Nanobody substitutions against a Myxococcales polyketide cyclase

A lone histidine supplied the only aromatic side chain at this site on a polyketide cyclase from a Myxococcales bacterium. Around it lay strands and loops rich in acidic residues, threonines and glycines.

Target sequence: MARFVDAIDLPVPPETAFDYLADFHRTAEWDPGVVEAERLTPEPSREGSVFRVVVSFLGRRMPLEYTITHYDRPHRLILEGGDDSLHSLDELTFSAREGGTRVTYEARLELSGIRRIADPLLDVAFQLIGRFASRGLRERFAAAGGSARPRKVA

Starting nanobody: QVQLQESGGGLVQAGSSLRLACAATGSIFIIYQMGWYRQAPGKQRGMVAIILSDGRTDYADSVKGRFTISRDNAKNTVYLQMNSLKPEDTATYYCHAVIRRPGSSYGFFGPYWGQGTQVTVSS

Co-folded model of the target and the binder:
Amino acid sequence: MARFVDAIDLPVPPETAFDYLADFHRTAEWDPGVVEAERLTPEPSREGSVFRVVVSFLGRRMPLEYTITHYDRPHRLILEGGDDSLHSLDELTFSAREGGTRVTYEARLELSGIRRIADPLLDVAFQLIGRFASRGLRERFAAAGGSARPRKVA
Amino acid sequence: QVQLQESGGGLVQAGSSLRLACAATGSIFIIYQMGWYRQAPGKQRGMVAIILSDGRTDYADSVKGRFTISRDNAKNTVYLQMNSLKPEDTATYYCHAVIRRPGSSYGFFGPYWGQGTQVTVSS
């Protein structure tokens, strides 16, 4: 299992950050690993909303489909997808703080059948992809008045 | 894994009704969500109707009042009753399911998709 956790300070209220990230097809706007994305369910996002996201991973395009399995606006959001060969989970929590919102992003990826061979390389690749995605999200919200330093979960 | 088998598609005249069925089978699982999506040529696949494990339903605006989703939990089967069919309802209809596996701390899987069943509505 590969796991990535980061905390990102965004210069917007929790409701704004939550609503943007709950529209999970918008990952194409900020995550450099996302090649394309689409919403399969009508707006607004809610529990049961489905998204198709095509990621570039290990040199290949991988379509992944996510379902919102927990929707607690504006506090907590979980998206999950997968089959017997792959399970992906993204968990986001949102807390108010001075000047905006702290978003804690936890991503988990589990591969079956070949995990023993790929685990060390998968974890390194997952950390790099997660760091680029975190930077992309921070930059997406960078406004003329705001500059947030990256935060890492120890 | 989960396999989804659709039935009930076909060619009908405008104003007719059809009933689609989708049965979920496979290894041990708990249905979290089932539903129907459709895709017409040149269009994106989009939701028609979904039903969650707690009974909540949702429908595309274009089918509200005409289509009704229902389920039989004992058979892991979802149905779509389609009344007052229009030519714009012509599409391939896909069943989907999201499942949970017993014994998993985090474990919602899918969506799994059926092969699709063609519904064609002639004017």

Every binding effect described here, like every structure, came from computation rather than measurement. Residues are numbered sequentially along each chain, not by an antibody scheme.

In the starting model, the nanobody's CDR3 lay across the target strands bearing T67, T69, G82 and that histidine, H87. CDR1 and CDR2 met target R46, E47 and G48, while framework residues covered target L40 to P42. This design was the first running best.

1. The first mutant combined Q33N in CDR1 with Y106K in CDR3. Q33 had rested against target G48 and hydrogen-bonded to its backbone, whereas Y106 had only grazed target H87. The pair was predicted to weaken binding greatly, and no reliable pose emerged. The shorter asparagine may have fallen short of G48, although the two effects could not be separated.

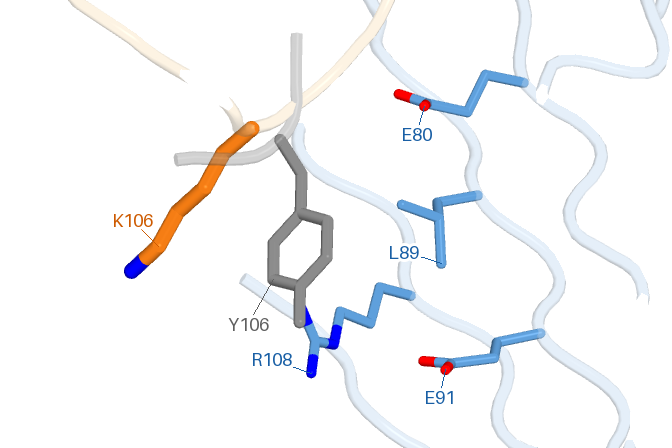
Y106K overlaid on the earlier pose near target E80, L89, E91 and R108, with the old side chain gray, the new one orange and target residues blue. Dashes in these pictures mark polar contacts in a single prediction; the discussion ignores those that don't recur across predictions.

2. G107Y and F108N changed neighbors in CDR3. G107 had brushed target E80 and H87; F108 had packed against target T69 and E80, its backbone hydrogen-bonding to E80 and H87. This mutant scored far below the running best and could not be placed with confidence. Losing either the ring or the glycine's flexibility could have unseated the loop.

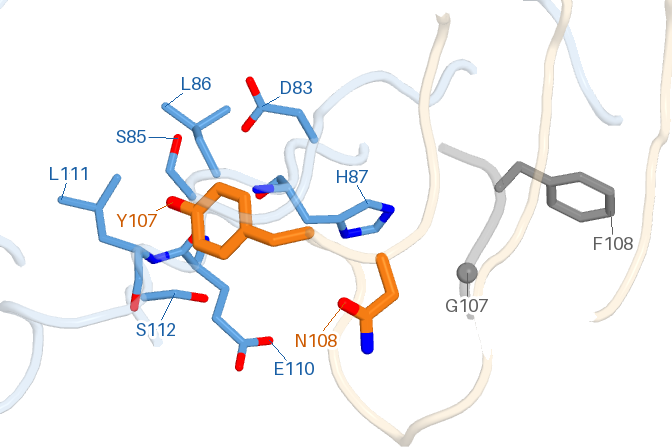
G107Y and F108N overlaid on the earlier pose, near target D83, L86 and H87.

3. R56P replaced a CDR2 arginine salt-bridged to target E47, and F109I a CDR3 ring lying on target G82, D83 and H87. Together they were expected to reduce affinity sharply. The pose was uncertain, but proline could not have kept the salt bridge, and branched isoleucine may have suited the flat glycine surface poorly.

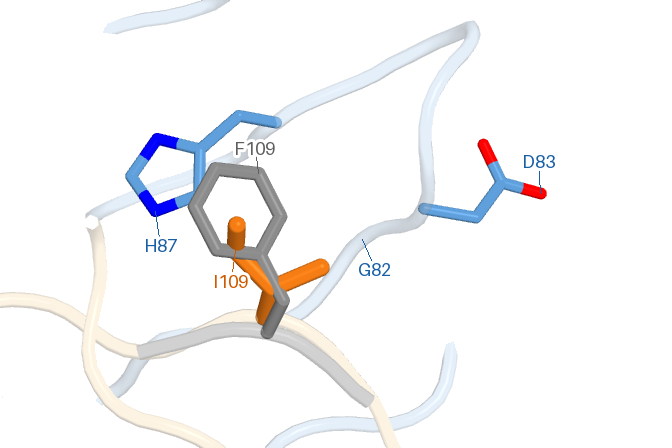
F109I overlaid on the earlier pose, with target G82, D83 and H87.

4. Q33N returned with L52R in CDR2 and Y106W. Q33 had bonded to the target's G48 backbone, while L52 and Y106 had lightly touched target E47 and H87, respectively. The combination was predicted to be strongly deleterious and gave no dependable pose. Suspicion again fell on shortening Q33, though that substitution was never tested alone.

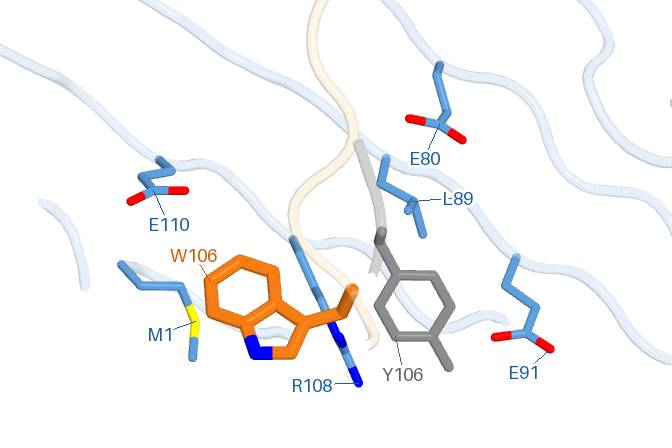
Y106W with target residues including E80, L89, E91 and R108.

5. R56G, Y106N and Y112H came next. R56 had paired with target E47, Y106 had skimmed target H87, and Y112 in CDR3 had leaned on target D83. Predicted binding fell steeply, leaving no trustworthy model of the complex. Removing a positive charge opposite an acidic surface was one plausible cause.

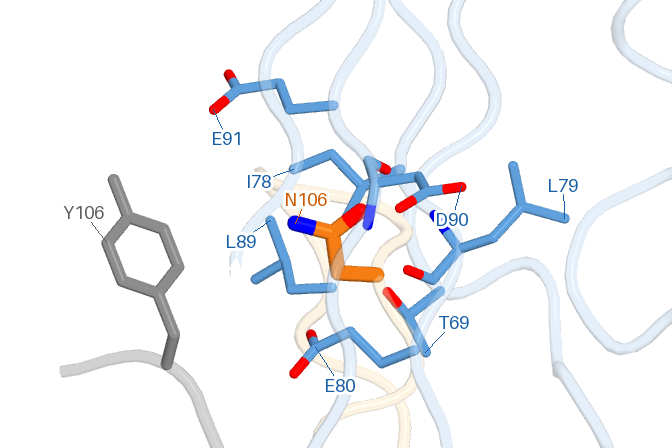
Y106N overlaid on the earlier pose, near target T69, E80, L89 and E91.

6. This mutant carried I50R, V98S and F109Y. I50 in CDR2 had just reached target G48, V98 in CDR3 had sat against target T67, and F109 had covered target G82, D83 and H87. It scored below the running best, with its pose unresolved. Serine may have given up useful nonpolar contact, or either enlarged side chain may have crowded the interface.

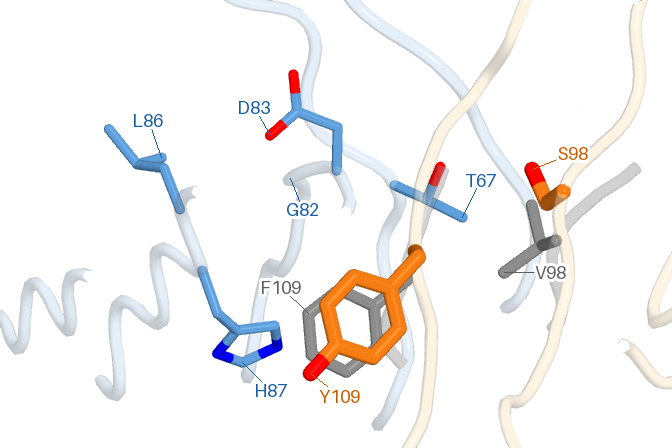
F109Y and V98S with target T67, G82, D83, L86 and H87.

7. I50L and Y106N altered residues in marginal contact with target G48 and H87, respectively. The pair was predicted to be about neutral, and the starting design remained the running best. L50 grazed target T41 and G48, N106 found no steady partner, and binder Y112 stopped packing against target D83. This tolerance suggested that R56G or Y112H, rather than Y106N, had hurt mutant 5.

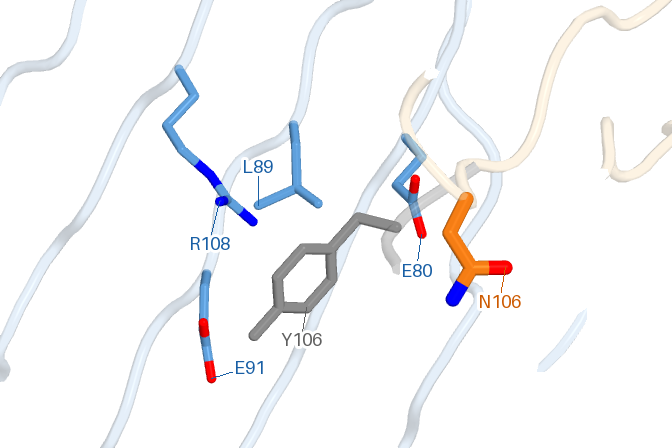
Y106N with target E80, L89, E91 and R108.

8. L52F and D58N both lay in CDR2, where L52 had brushed target E47 and D58 had formed a salt bridge with target R46. They were predicted to strengthen binding, and the mutant became the running best. F52 packed against target E47 and G48, while N58 lay against R46 and hydrogen-bonded to it. Binder Y32 gained contact with target T69, although binder Q33 lost its hydrogen bond and Y112 and W113 lost packing. A flat ring probably covered the exposed backbone at G48 better than leucine, but this mutant alone could not apportion the credit.

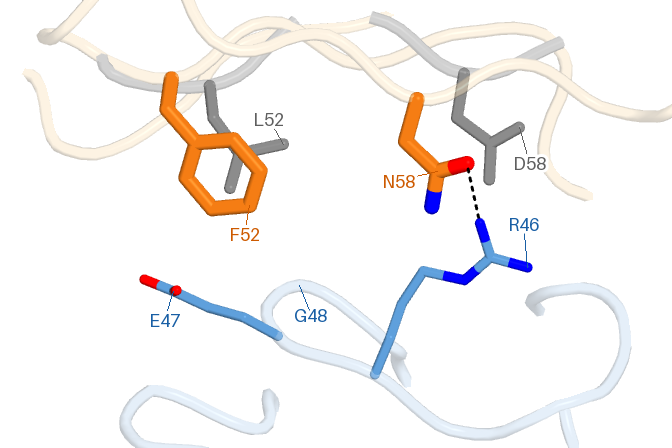
L52F and D58N with target R46, E47 and G48.

9. Y32H and F109L were made on that new background. Y32 in CDR1 had packed against target E47 and T69, hydrogen-bonding to E47 and the T69 backbone; F109 had still covered target G82, D83 and H87. A large loss of affinity was expected. In a shifted pose, H32 merely skimmed target T67 and T69, L109 hardly reached target E65, and the framework lost contacts with target L40. The smaller side chains apparently could not fill the places the larger rings had left.

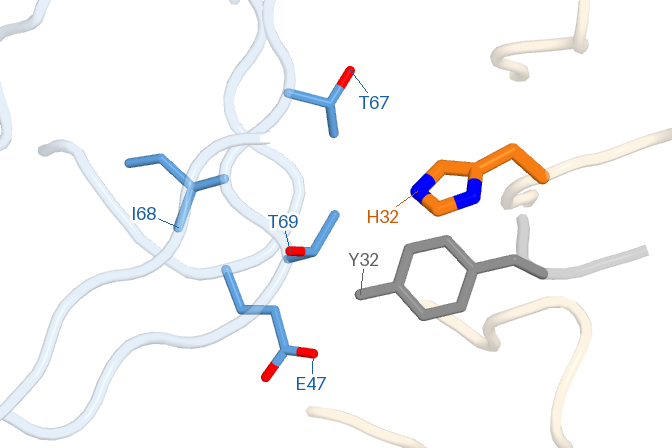
Y32H with target E47, T67, I68 and T69.

10. S105R, F108I and G110L all fell in CDR3. S105 had lacked a steady partner, F108 had engaged target T69, E80 and H87, and G110 had bonded backbone to backbone with target G82. The trio was expected to enhance affinity and was carried forward as the running best. The pose shifted, and the loop seemed to slip by one residue: F109 took over the place on target T69 and E80, L110 covered target G82 and D83, and I108 lay against target H87. Binder Q33 also regained its bond to target G48. The new hydrophobic packing may have outweighed both the lost backbone bonds and the approach of R105 to the like-charged target R108, but no substitution was isolated.

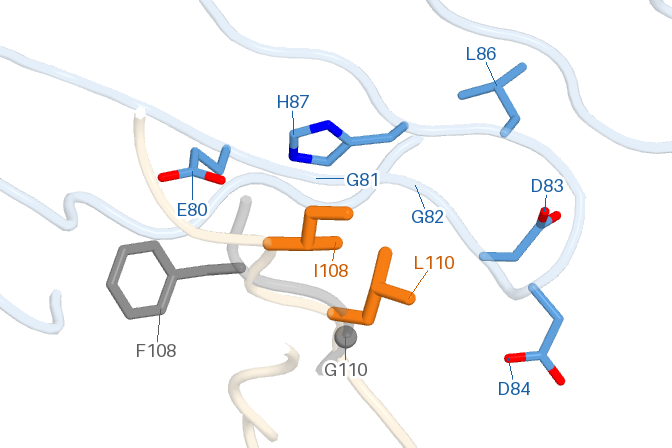
G110L and F108I with target E80 to D84, L86 and H87.

11. P102S and F109Y changed a CDR3 proline with no steady target contact and the ring now on target T69 and E80, whose backbone had also bonded to E80. The mutant scored below the running best. It docked differently, with Y109 against target T67 and S102 still unengaged. The added hydroxyl may have fitted poorly beside E80, or the loop may have needed proline's stiffness.

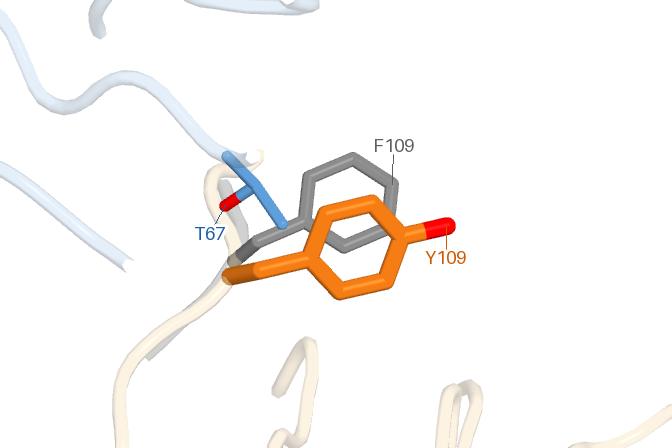
F109Y and target T67, with the old binder overlaid on the new pose.

12. F52L was combined with P102S and F109Y. In the running best, F52 had lain on target R46 and G48, P102 had been free, and F109 had covered target T69 and E80. Binding was predicted to weaken greatly. The pose shifted, putting L52 on target E47 and Y109 on target T67; binder R56 paired with E47, but Q33 let go of target G48. Since only F52L distinguished this from mutant 11, the larger loss argued for the ring at position 52.

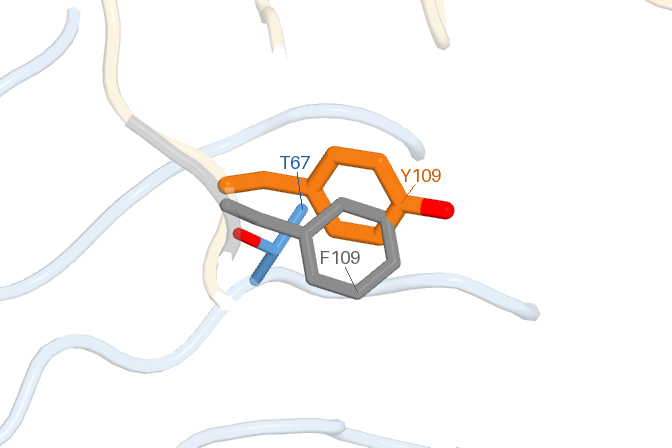
F109Y beside target T67, with the old binder superposed on the new pose.

13. N58D accompanied F109Y, where N58 had rested on target P42 and F109 on target T69 and E80. The pair was predicted to be deleterious. In a different pose, D58 only grazed target R46, without restoring the original salt bridge, and Y109 again sat on target T67. The resemblance to mutant 11 pointed toward the shared tyrosine.

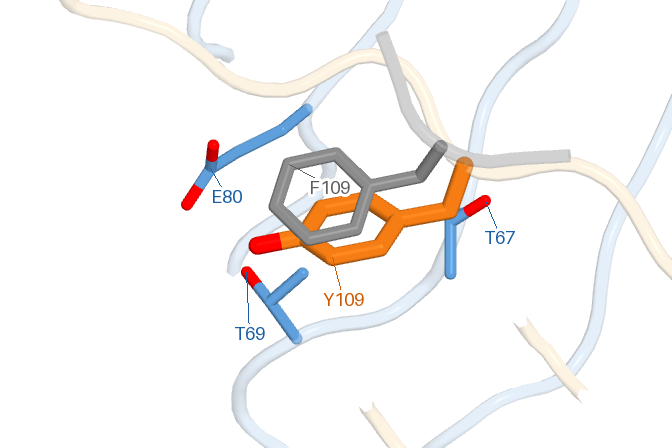
F109Y with target T67, T69 and E80, the old binder overlaid on the new pose.

14. F52L, N58D and F109Y reverted CDR2 and changed the CDR3 ring. F52 had contacted target R46 and G48, N58 target P42, and F109 target T69 and E80. This mutant scored far below the running best. It adopted another pose, with L52 on target E47, D58 salt-bridged to target R46, and Y109 across target T67, T69 and E80. Comparison with mutant 13 again implied a cost for losing F52, which the salt bridge did not offset.

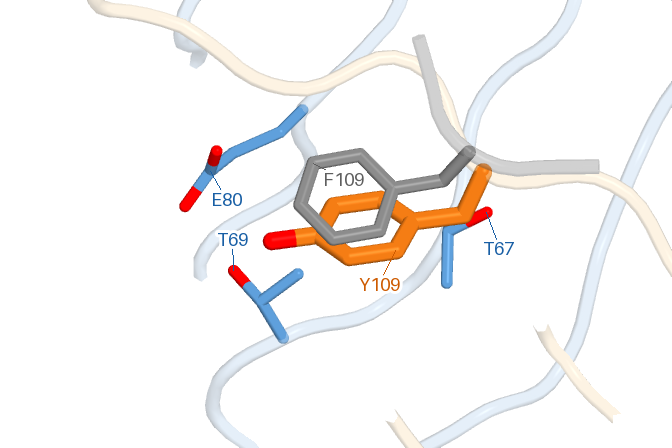
F109Y beside target T67, T69 and E80, with the old binder superposed on the new pose.

15. R101P and F109Y replaced a CDR3 arginine paired with target D84 and the ring on target T69 and E80. They were expected to reduce affinity severely, and no convincing pose was found. Beyond any cost of the tyrosine, proline removed a complementary charge and may have distorted the loop.

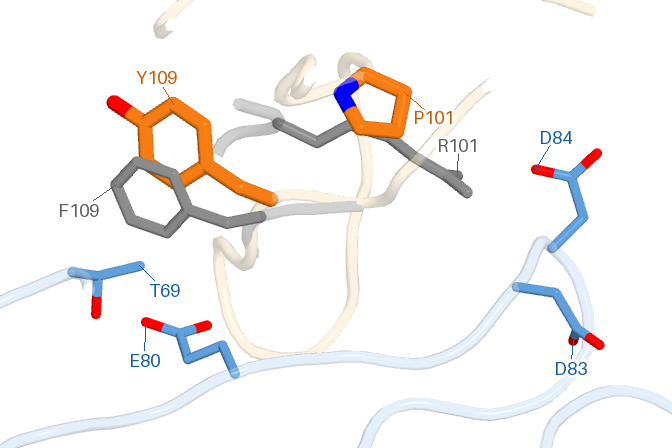
F109Y and R101P overlaid on the earlier pose, with target T69, E80, D83 and D84.

16. Y32Q, R56Y and Y112F touched all three CDRs. Y32 had packed against and hydrogen-bonded to target E47, R56 had brushed target R46, and Y112 had hydrogen-bonded to target D84. The set was predicted to be highly deleterious, and its placement was uncertain. Removing tyrosine hydroxyls, good donors to carboxylates, was a likely cause, though R56Y could have contributed.

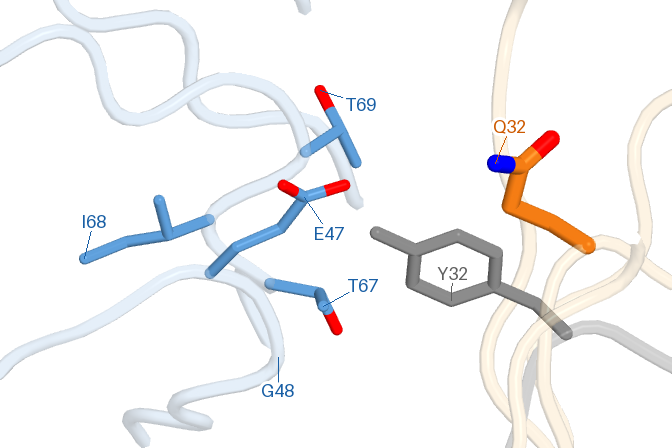
Y32Q with target E47, G48, T67, I68 and T69.

17. D54Y altered a CDR2 aspartate salt-bridged to target R46, and L110Q the leucine over target G82 and D83. Modelled binding was much weaker, with no reliable pose to inspect. Either the lost charge pair or a polar amide in place of leucine could have been responsible.

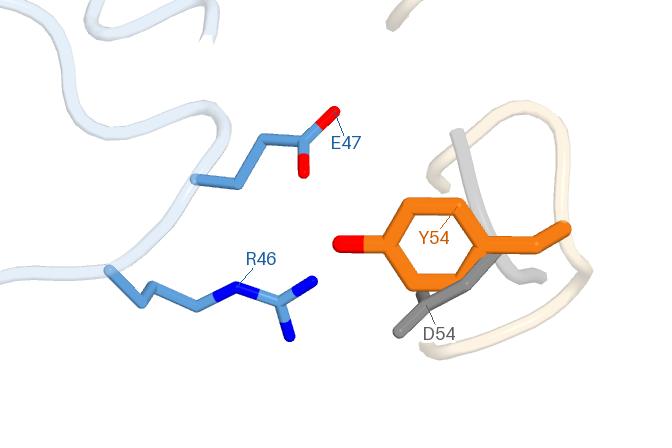
D54Y overlaid on the earlier pose, with target R46 and E47.

18. D54N and G107S changed the same partner of target R46 and a CDR3 glycine that had skimmed target E80 and H87. The mutant scored far below the running best. It docked quite differently, with N54 packed against and hydrogen-bonded to target H87, and S107 grazing target R52 and P63. Together with mutant 17, this suggested that the charge on D54 helped orient the binder, although serine may also have strained CDR3.

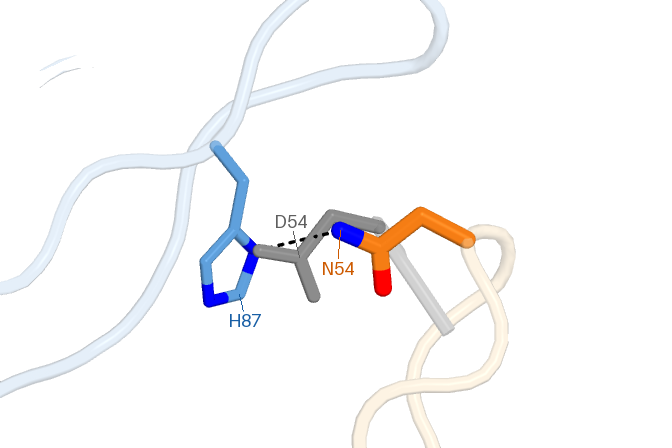
D54N and target H87, with the old binder overlaid on the new pose.

The best design overall was mutant 10, carrying L52F, D58N, S105R, F108I and G110L. Its interface was modelled with confidence, and it was predicted to bind far better than the starting nanobody.

Final sequence: QVQLQESGGGLVQAGSSLRLACAATGSIFIIYQMGWYRQAPGKQRGMVAIIFSDGRTNYADSVKGRFTISRDNAKNTVYLQMNSLKPEDTATYYCHAVIRRPGSRYGIFLPYWGQGTQVTVSS

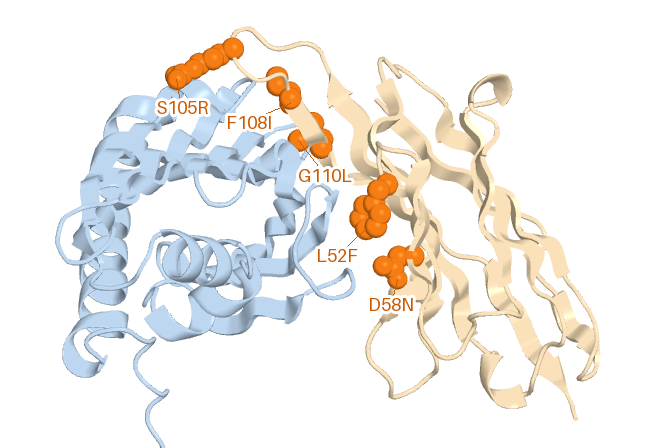
The whole final complex, with the target pale blue, the binder pale orange and side chains that differ from the start as orange spheres.

The predictions favored a binder that laid nonpolar side chains across the target's strands. In CDR3 these were V98 on target T67, I108 on target H87, F109 on target T69 and E80, and L110 on target G82 and D83. In CDR2, phenylalanine rather than leucine at position 52, over target R46 and G48, was the best-isolated preference.

Around that packing, the favored design offered complementary polar groups: D54 for target R46, R101 and Y112 for target D84, Y32 for target E47, Q33 for the target's G48 backbone, and H96 and W113 for target E65. Framework Y37 and M47 held target L40 and P42, while binder positions 50 and 106 tolerated leucine and asparagine in the starting design.

Because substitutions always came in groups, the things to avoid remained inferences. The predictions disfavored mutants that shortened Q33, replaced Y32 or G107, removed the charge from D54 or R101, or made L110 polar. Every mutant that replaced F109, even with tyrosine, scored below its running best.